User: The target is the CheW-like domain-containing protein from Anaeromyxobacter.

Target sequence: MSARATLEELRAEFDAAFDAPPAGPAPAEVPLLVLRAGAGRVAVRALETGGLVACGRIEPVPSRRRELLGVTGLRGTLLPVYGLARLLGLEEGGEAPRWLLLAGGPARLGLAFGALEAYRRVPAAALEAARGGAGPLRELVRLEGAAVPVASLPALLREIGLS

Starting minibinder: SRYARRLIRFLRRLIRLAEIIREELPDPEDRHFLSILIEIFRDIIRQTRRGQADYEAVRRFLKEELDVIEDFVSLYEEVIEERRRRRR

Advisor: All structures and changes in binding here come from prediction rather than measurement.

User: Is it true that the binder mutations E29D, F33L, E65Q and D67N together would leave binding unaffected?

Advisor: No, binding is predicted to rise, so this becomes the parent sequence. Leucine at binder position 33, in helix 2, keeps the target's L52 and W99 and trades L116 for V53. Nearby, D29 still pairs with target R98 and adds W99. In helix 3, Q65 hydrogen-bonds to the target backbone at G50 instead of L52, while N67 replaces salt bridges to target R11 and R75 with a hydrogen bond to R11. No single mutation can take the credit.

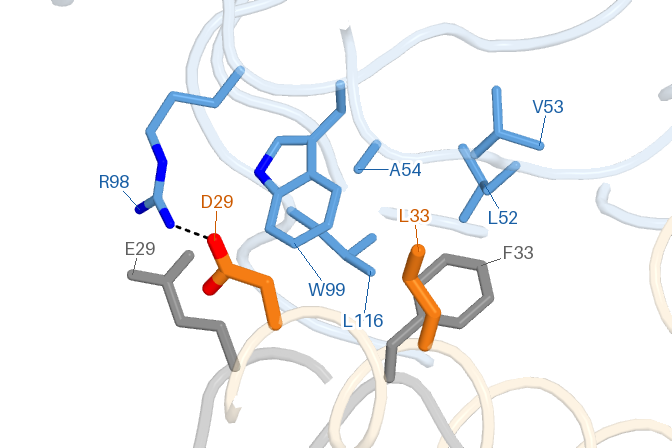
F33L and E29D near target L52, V53, R98 and W99, with old side chains gray, new ones orange and target residues blue. Only one of the repeated predictions is pictured each time, with dashes for its possible hydrogen bonds; the text counts only contacts that most of the models share.

User: Real talk, is S74N bad news for binding?

Advisor: No, the prediction is neutral, and the parent sequence stays. Serine and asparagine both hydrogen-bond to target R4 from helix 3, so either small polar side chain seems to serve.

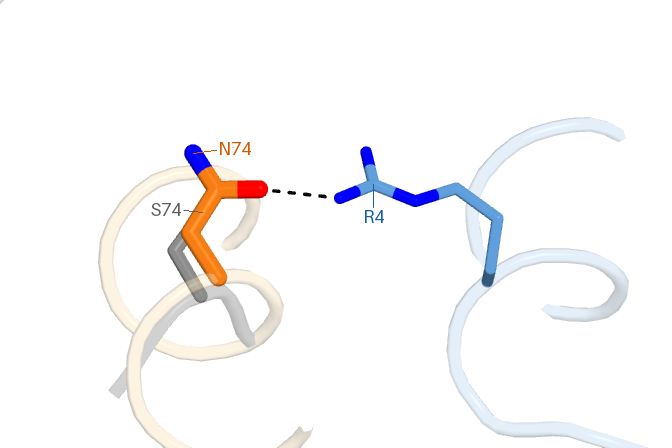
S74N beside target R4.

User: Would the I36S variant be preferred over the parent sequence for engaging the target?

Advisor: No, the parent sequence is predicted to bind far better. The binder's I36, in helix 2, rests against target Y119, whereas serine only grazes L116. A small polar group probably leaves this hydrophobic patch uncovered.

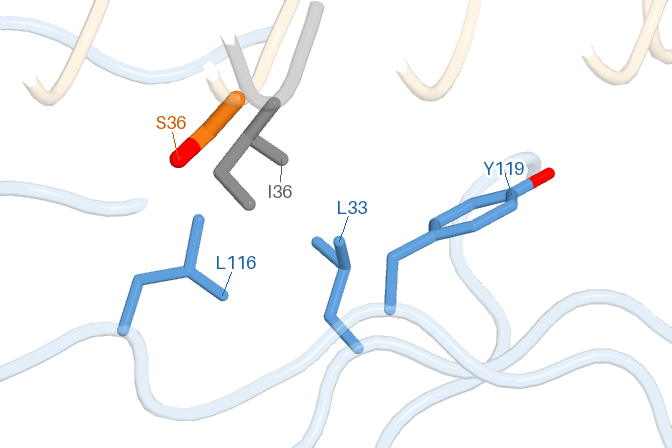
I36S among target L33, L116 and Y119.

User: Does the D29E plus V68E variant outperform the parent sequence at binding?

Advisor: No, it is predicted to underperform badly and is discarded. Binder position 29 keeps the same partners, target R98 and W99. V68, in helix 3, only brushes target G50, L52, R75 and L102, while glutamate lies against V53 and pairs with R75. Crowding a charge into these largely nonpolar surroundings may cost more than the salt bridge repays, though V68E is not tested alone.

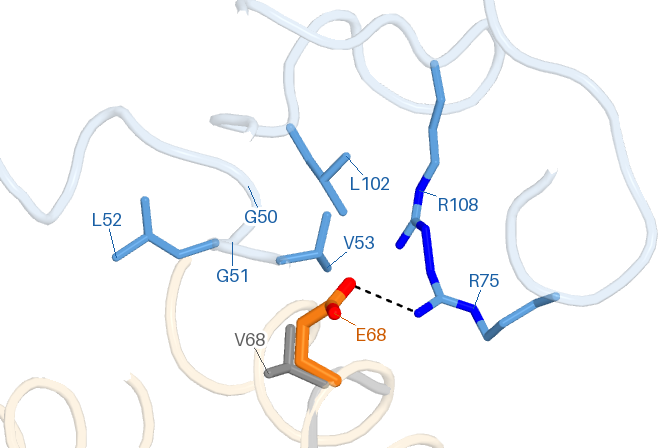
V68E near target L52, V53, R75 and L102.

User: If we make F61Y, do we lose affinity?

Advisor: No, we are predicted to gain it, and Y61 joins the parent sequence. Both rings sit against target A46 and L47 from helix 3. The added hydroxyl shows no new hydrogen bond to the target, and the binder's E64 loses touch with G104 and G105, so the contacts don't explain the gain.

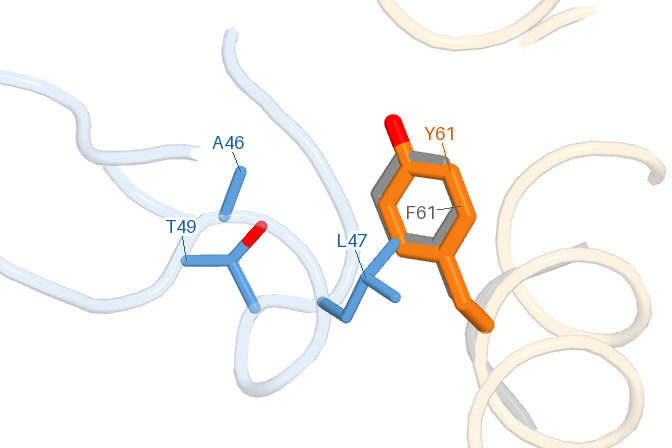
F61Y beside target A46, L47 and T49.

User: Should I prioritize I36L with E56A when choosing which binders to make?

Advisor: Yes, predicted binding rises, and both mutations carry forward. In this parent's model, binder I36 contacts target L116, whereas leucine reaches the target's L33 and Y119. The binder's E39 also gains a salt bridge to target R121. In helix 3, alanine gives up most of E56's contact with target P21. Leucine may fit the hydrophobic patch better, but the two mutations' effects can't be separated.

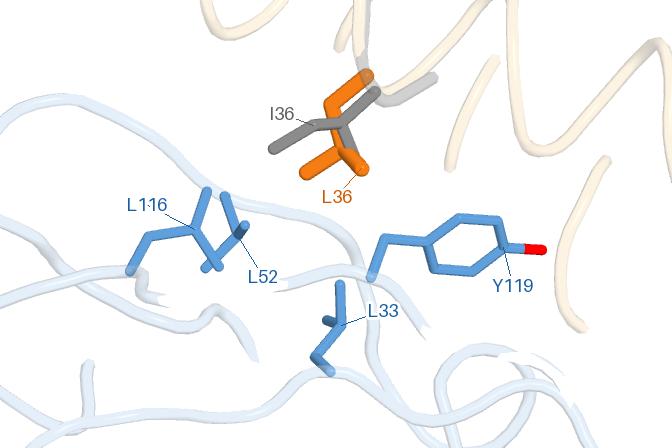
I36L among target L33, L52, L116 and Y119.

User: Is it true that L33F with L36A would leave binding unaffected?

Advisor: No, binding is predicted to drop sharply, so the parent sequence keeps both leucines. Phenylalanine holds on to target L52 and V53 but loses W99. Alanine has no lasting target contact where leucine touched the target's L33 and Y119, and the binder's E39 lets go of Y119 and R121. Either mutation could contribute, but the result echoes I36S and suggests that position 36 needs bulk.

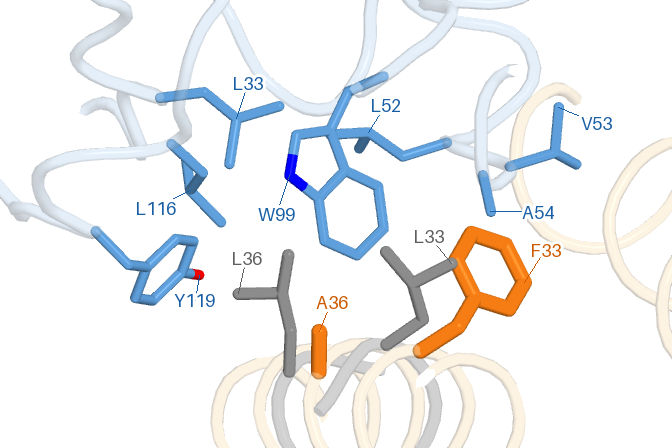
L33F and L36A near target L33, L52, V53, W99 and Y119.

User: Real talk, is R6K with K63Y bad news for binding?

Advisor: No, it's neutral news in the predictions, and neither is adopted. Lysine, like arginine, leans on target F18 from helix 1, and tyrosine takes over K63's contact with target F14 from helix 3. These positions seem to supply nonpolar surface, which either a long side chain's carbons or a ring can offer.

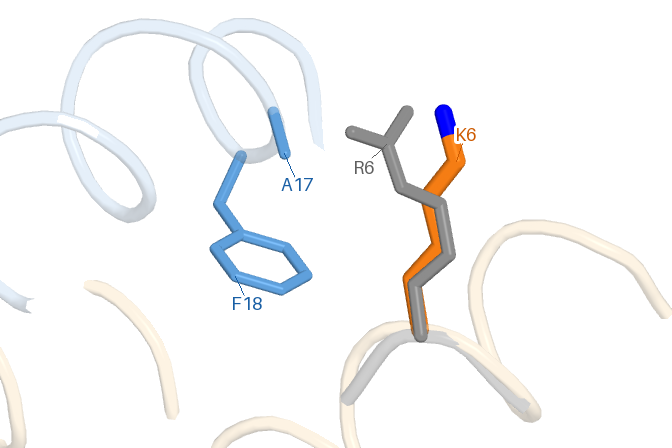
R6K beside target A17 and F18.

User: Would the R13F variant be preferred over the parent sequence?

Advisor: No, neither is predicted to bind better, so R13 stays. This helix 1 arginine forms salt bridges with target E9 and E13 and lies against L10, while phenylalanine merely skims L10. The binder's R6 picks up E13 and its L14 meets L10, which may compensate. Exposed salt bridges also often add little, since water competes for the charges.

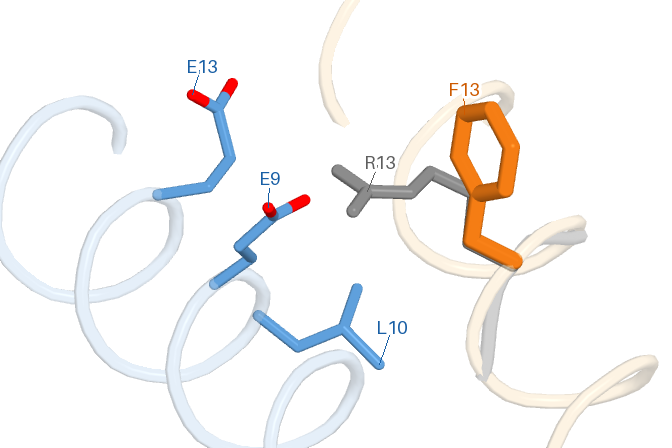
R13F near target E9, L10 and E13.

User: Does the L33K plus R50K variant outperform the parent sequence?

Advisor: No, it underperforms in the predictions and is dropped. Lysine at binder position 33 touches target A54 and W99 but gives up L52 and V53, and the binder's D29 loses W99. R50, also in helix 2, hardly reaches target E29, and K50 has no persistent contact. The likelier cause is the charge brought to the hydrophobic patch, though the mutations come as a pair.

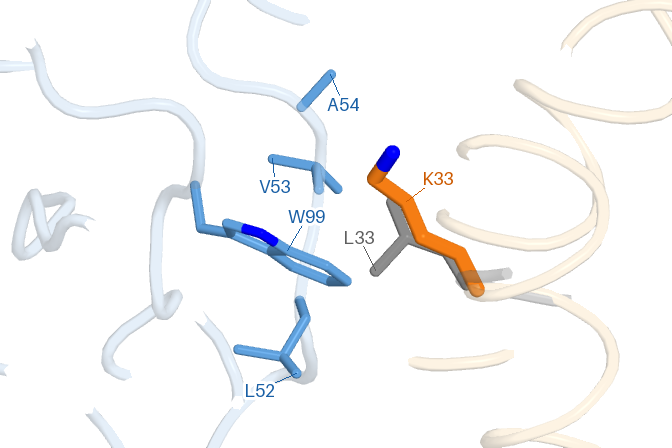
L33K near target L52, V53, A54 and W99.

User: If we make E70Q, do we lose affinity?

Advisor: No, predicted affinity is kept, and the parent sequence is unchanged. E70, in helix 3, forms salt bridges with target R4 and R11. Glutamine gives those up but hydrogen-bonds to R11 and still rests on the target's L7, so the charge appears dispensable.

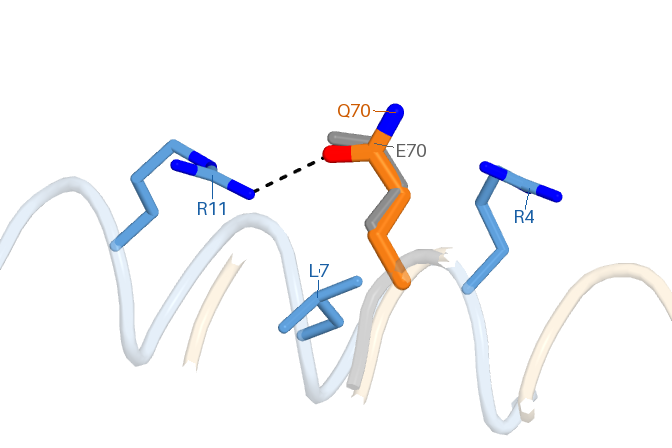
E70Q among target R4, L7 and R11.

User: Should I prioritize G51L with Q65E?

Advisor: No, deprioritize it, as predicted binding falls. The binder's loop residue G51 lies just within reach of target P25, and leucine finds no stable partner. Glutamate at 65 shifts the hydrogen bond from the backbone of target G50 to that of target G51, and the binder's E64 loses target R108. The loop may need glycine's flexibility, or the carbonyl-rich backbone may suit an amide better than an acid, but this design can't distinguish the two.

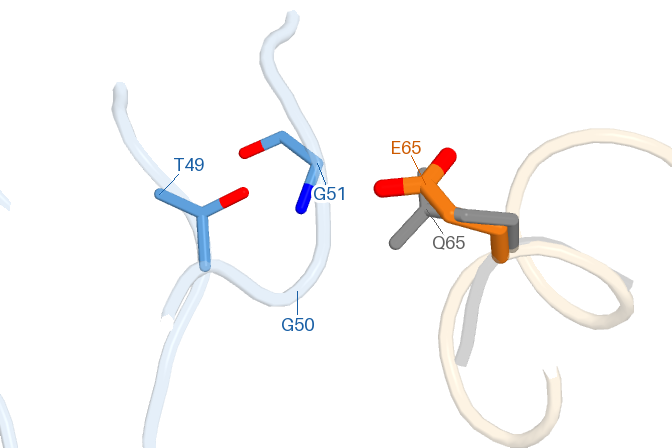
Q65E beside target T49, G50 and G51.

User: Is it true that V58A would leave binding unaffected?

Advisor: Yes, it is predicted to be essentially unaffected, and V58 stays. Both side chains only brush target L47 from helix 3, so there seems little contact to lose.

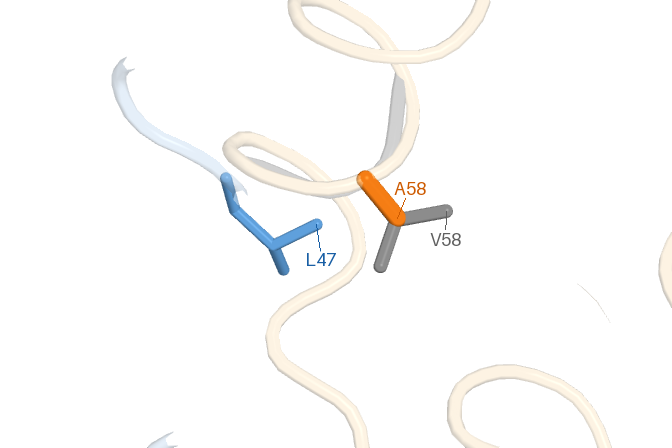
V58A beside target L47.

User: Real talk, is E64D bad news for binding?

Advisor: No, the predicted effect is neutral, and the parent sequence stands. The shorter helix 3 acid keeps target G50 and loses the salt bridge to R108, but it touches G104 and hydrogen-bonds to the backbone of G105. The two arrangements appear roughly equivalent.

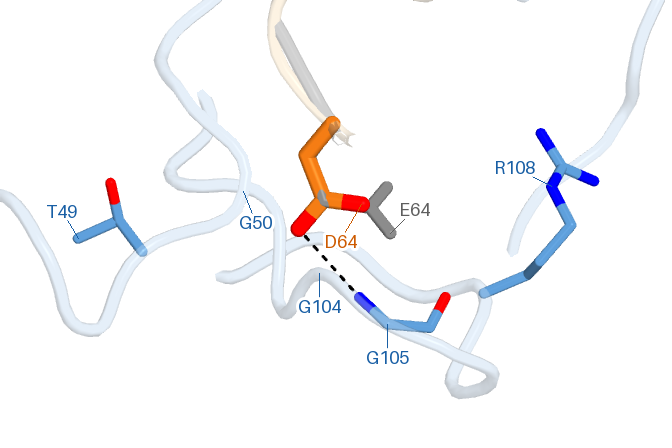
E64D near target G50, G104, G105 and R108.

User: Would a variant with L7K, G51A, L62M and E70D be preferred over the parent sequence?

Advisor: No, the parent sequence is predicted to bind better. Binder K7 still touches target F18, A51 grazes P25 as glycine did, M62 adds F18 to its F14 contact, and D70 keeps R4, R11 and the target's L7. However, the binder's Y3 loses F18 and P22, and its R6 loses F18. Lysine may unsettle this hydrophobic cluster on helix 1, or the loop may miss its glycine, but no mutation is isolated.

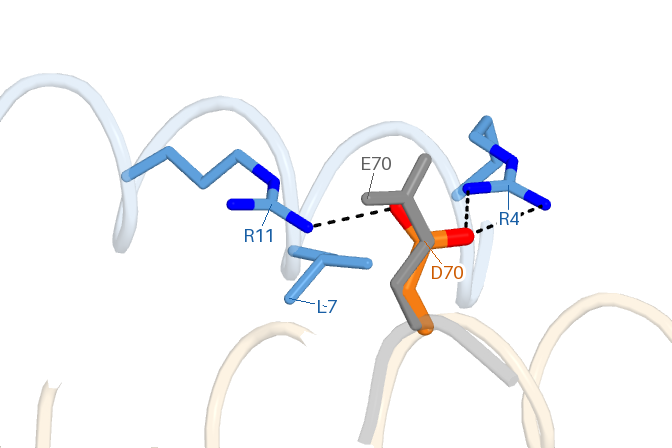
E70D among target R4, L7 and R11.

User: Which design comes out best, and what does this target want?

Advisor: The best carries E29D, F33L, I36L, E56A, F61Y, E65Q and D67N. It is predicted to bind far better than the start, with a confidently modelled interface.

Final sequence: SRYARRLIRFLRRLIRLAEIIREELPDPDDRHLLSLLIEIFRDIIRQTRRGQADYAAVRRYLKEQLNVIEDFVSLYEEVIEERRRRRR

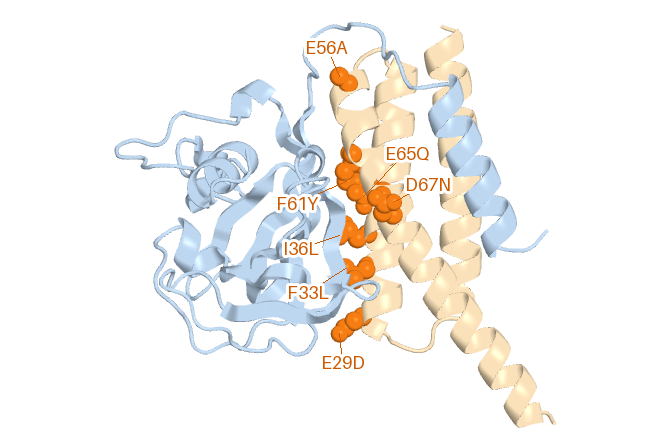
The final complex, with the target pale blue, the binder pale orange and side chains that differ from the start as orange spheres.

The predictions favor hydrophobic side chains on helix 2: leucine at binder position 33 against target L52, V53 and W99, and leucine at 36 against the target's L33 and Y119. On helix 3 they favor tyrosine at 61, and D29, A56, Q65 and N67 arrive as parts of successful combinations.

In the models, binder Y3, L7, F10, L62 and L66 cover the target's F14, F18 and their neighbors, while D43, D71 and E77 pair with target arginines, though none is tested alone. Binder positions 6, 13, 58, 63, 64, 70 and 74 tolerate the substitutions tried, even where salt bridges disappear.

Above all, the predictions argue against a small side chain at binder position 36. Less certainly, since these come in combinations, they disfavor lysine at 7 or 33, glutamate at 68 and replacing the loop glycine at 51.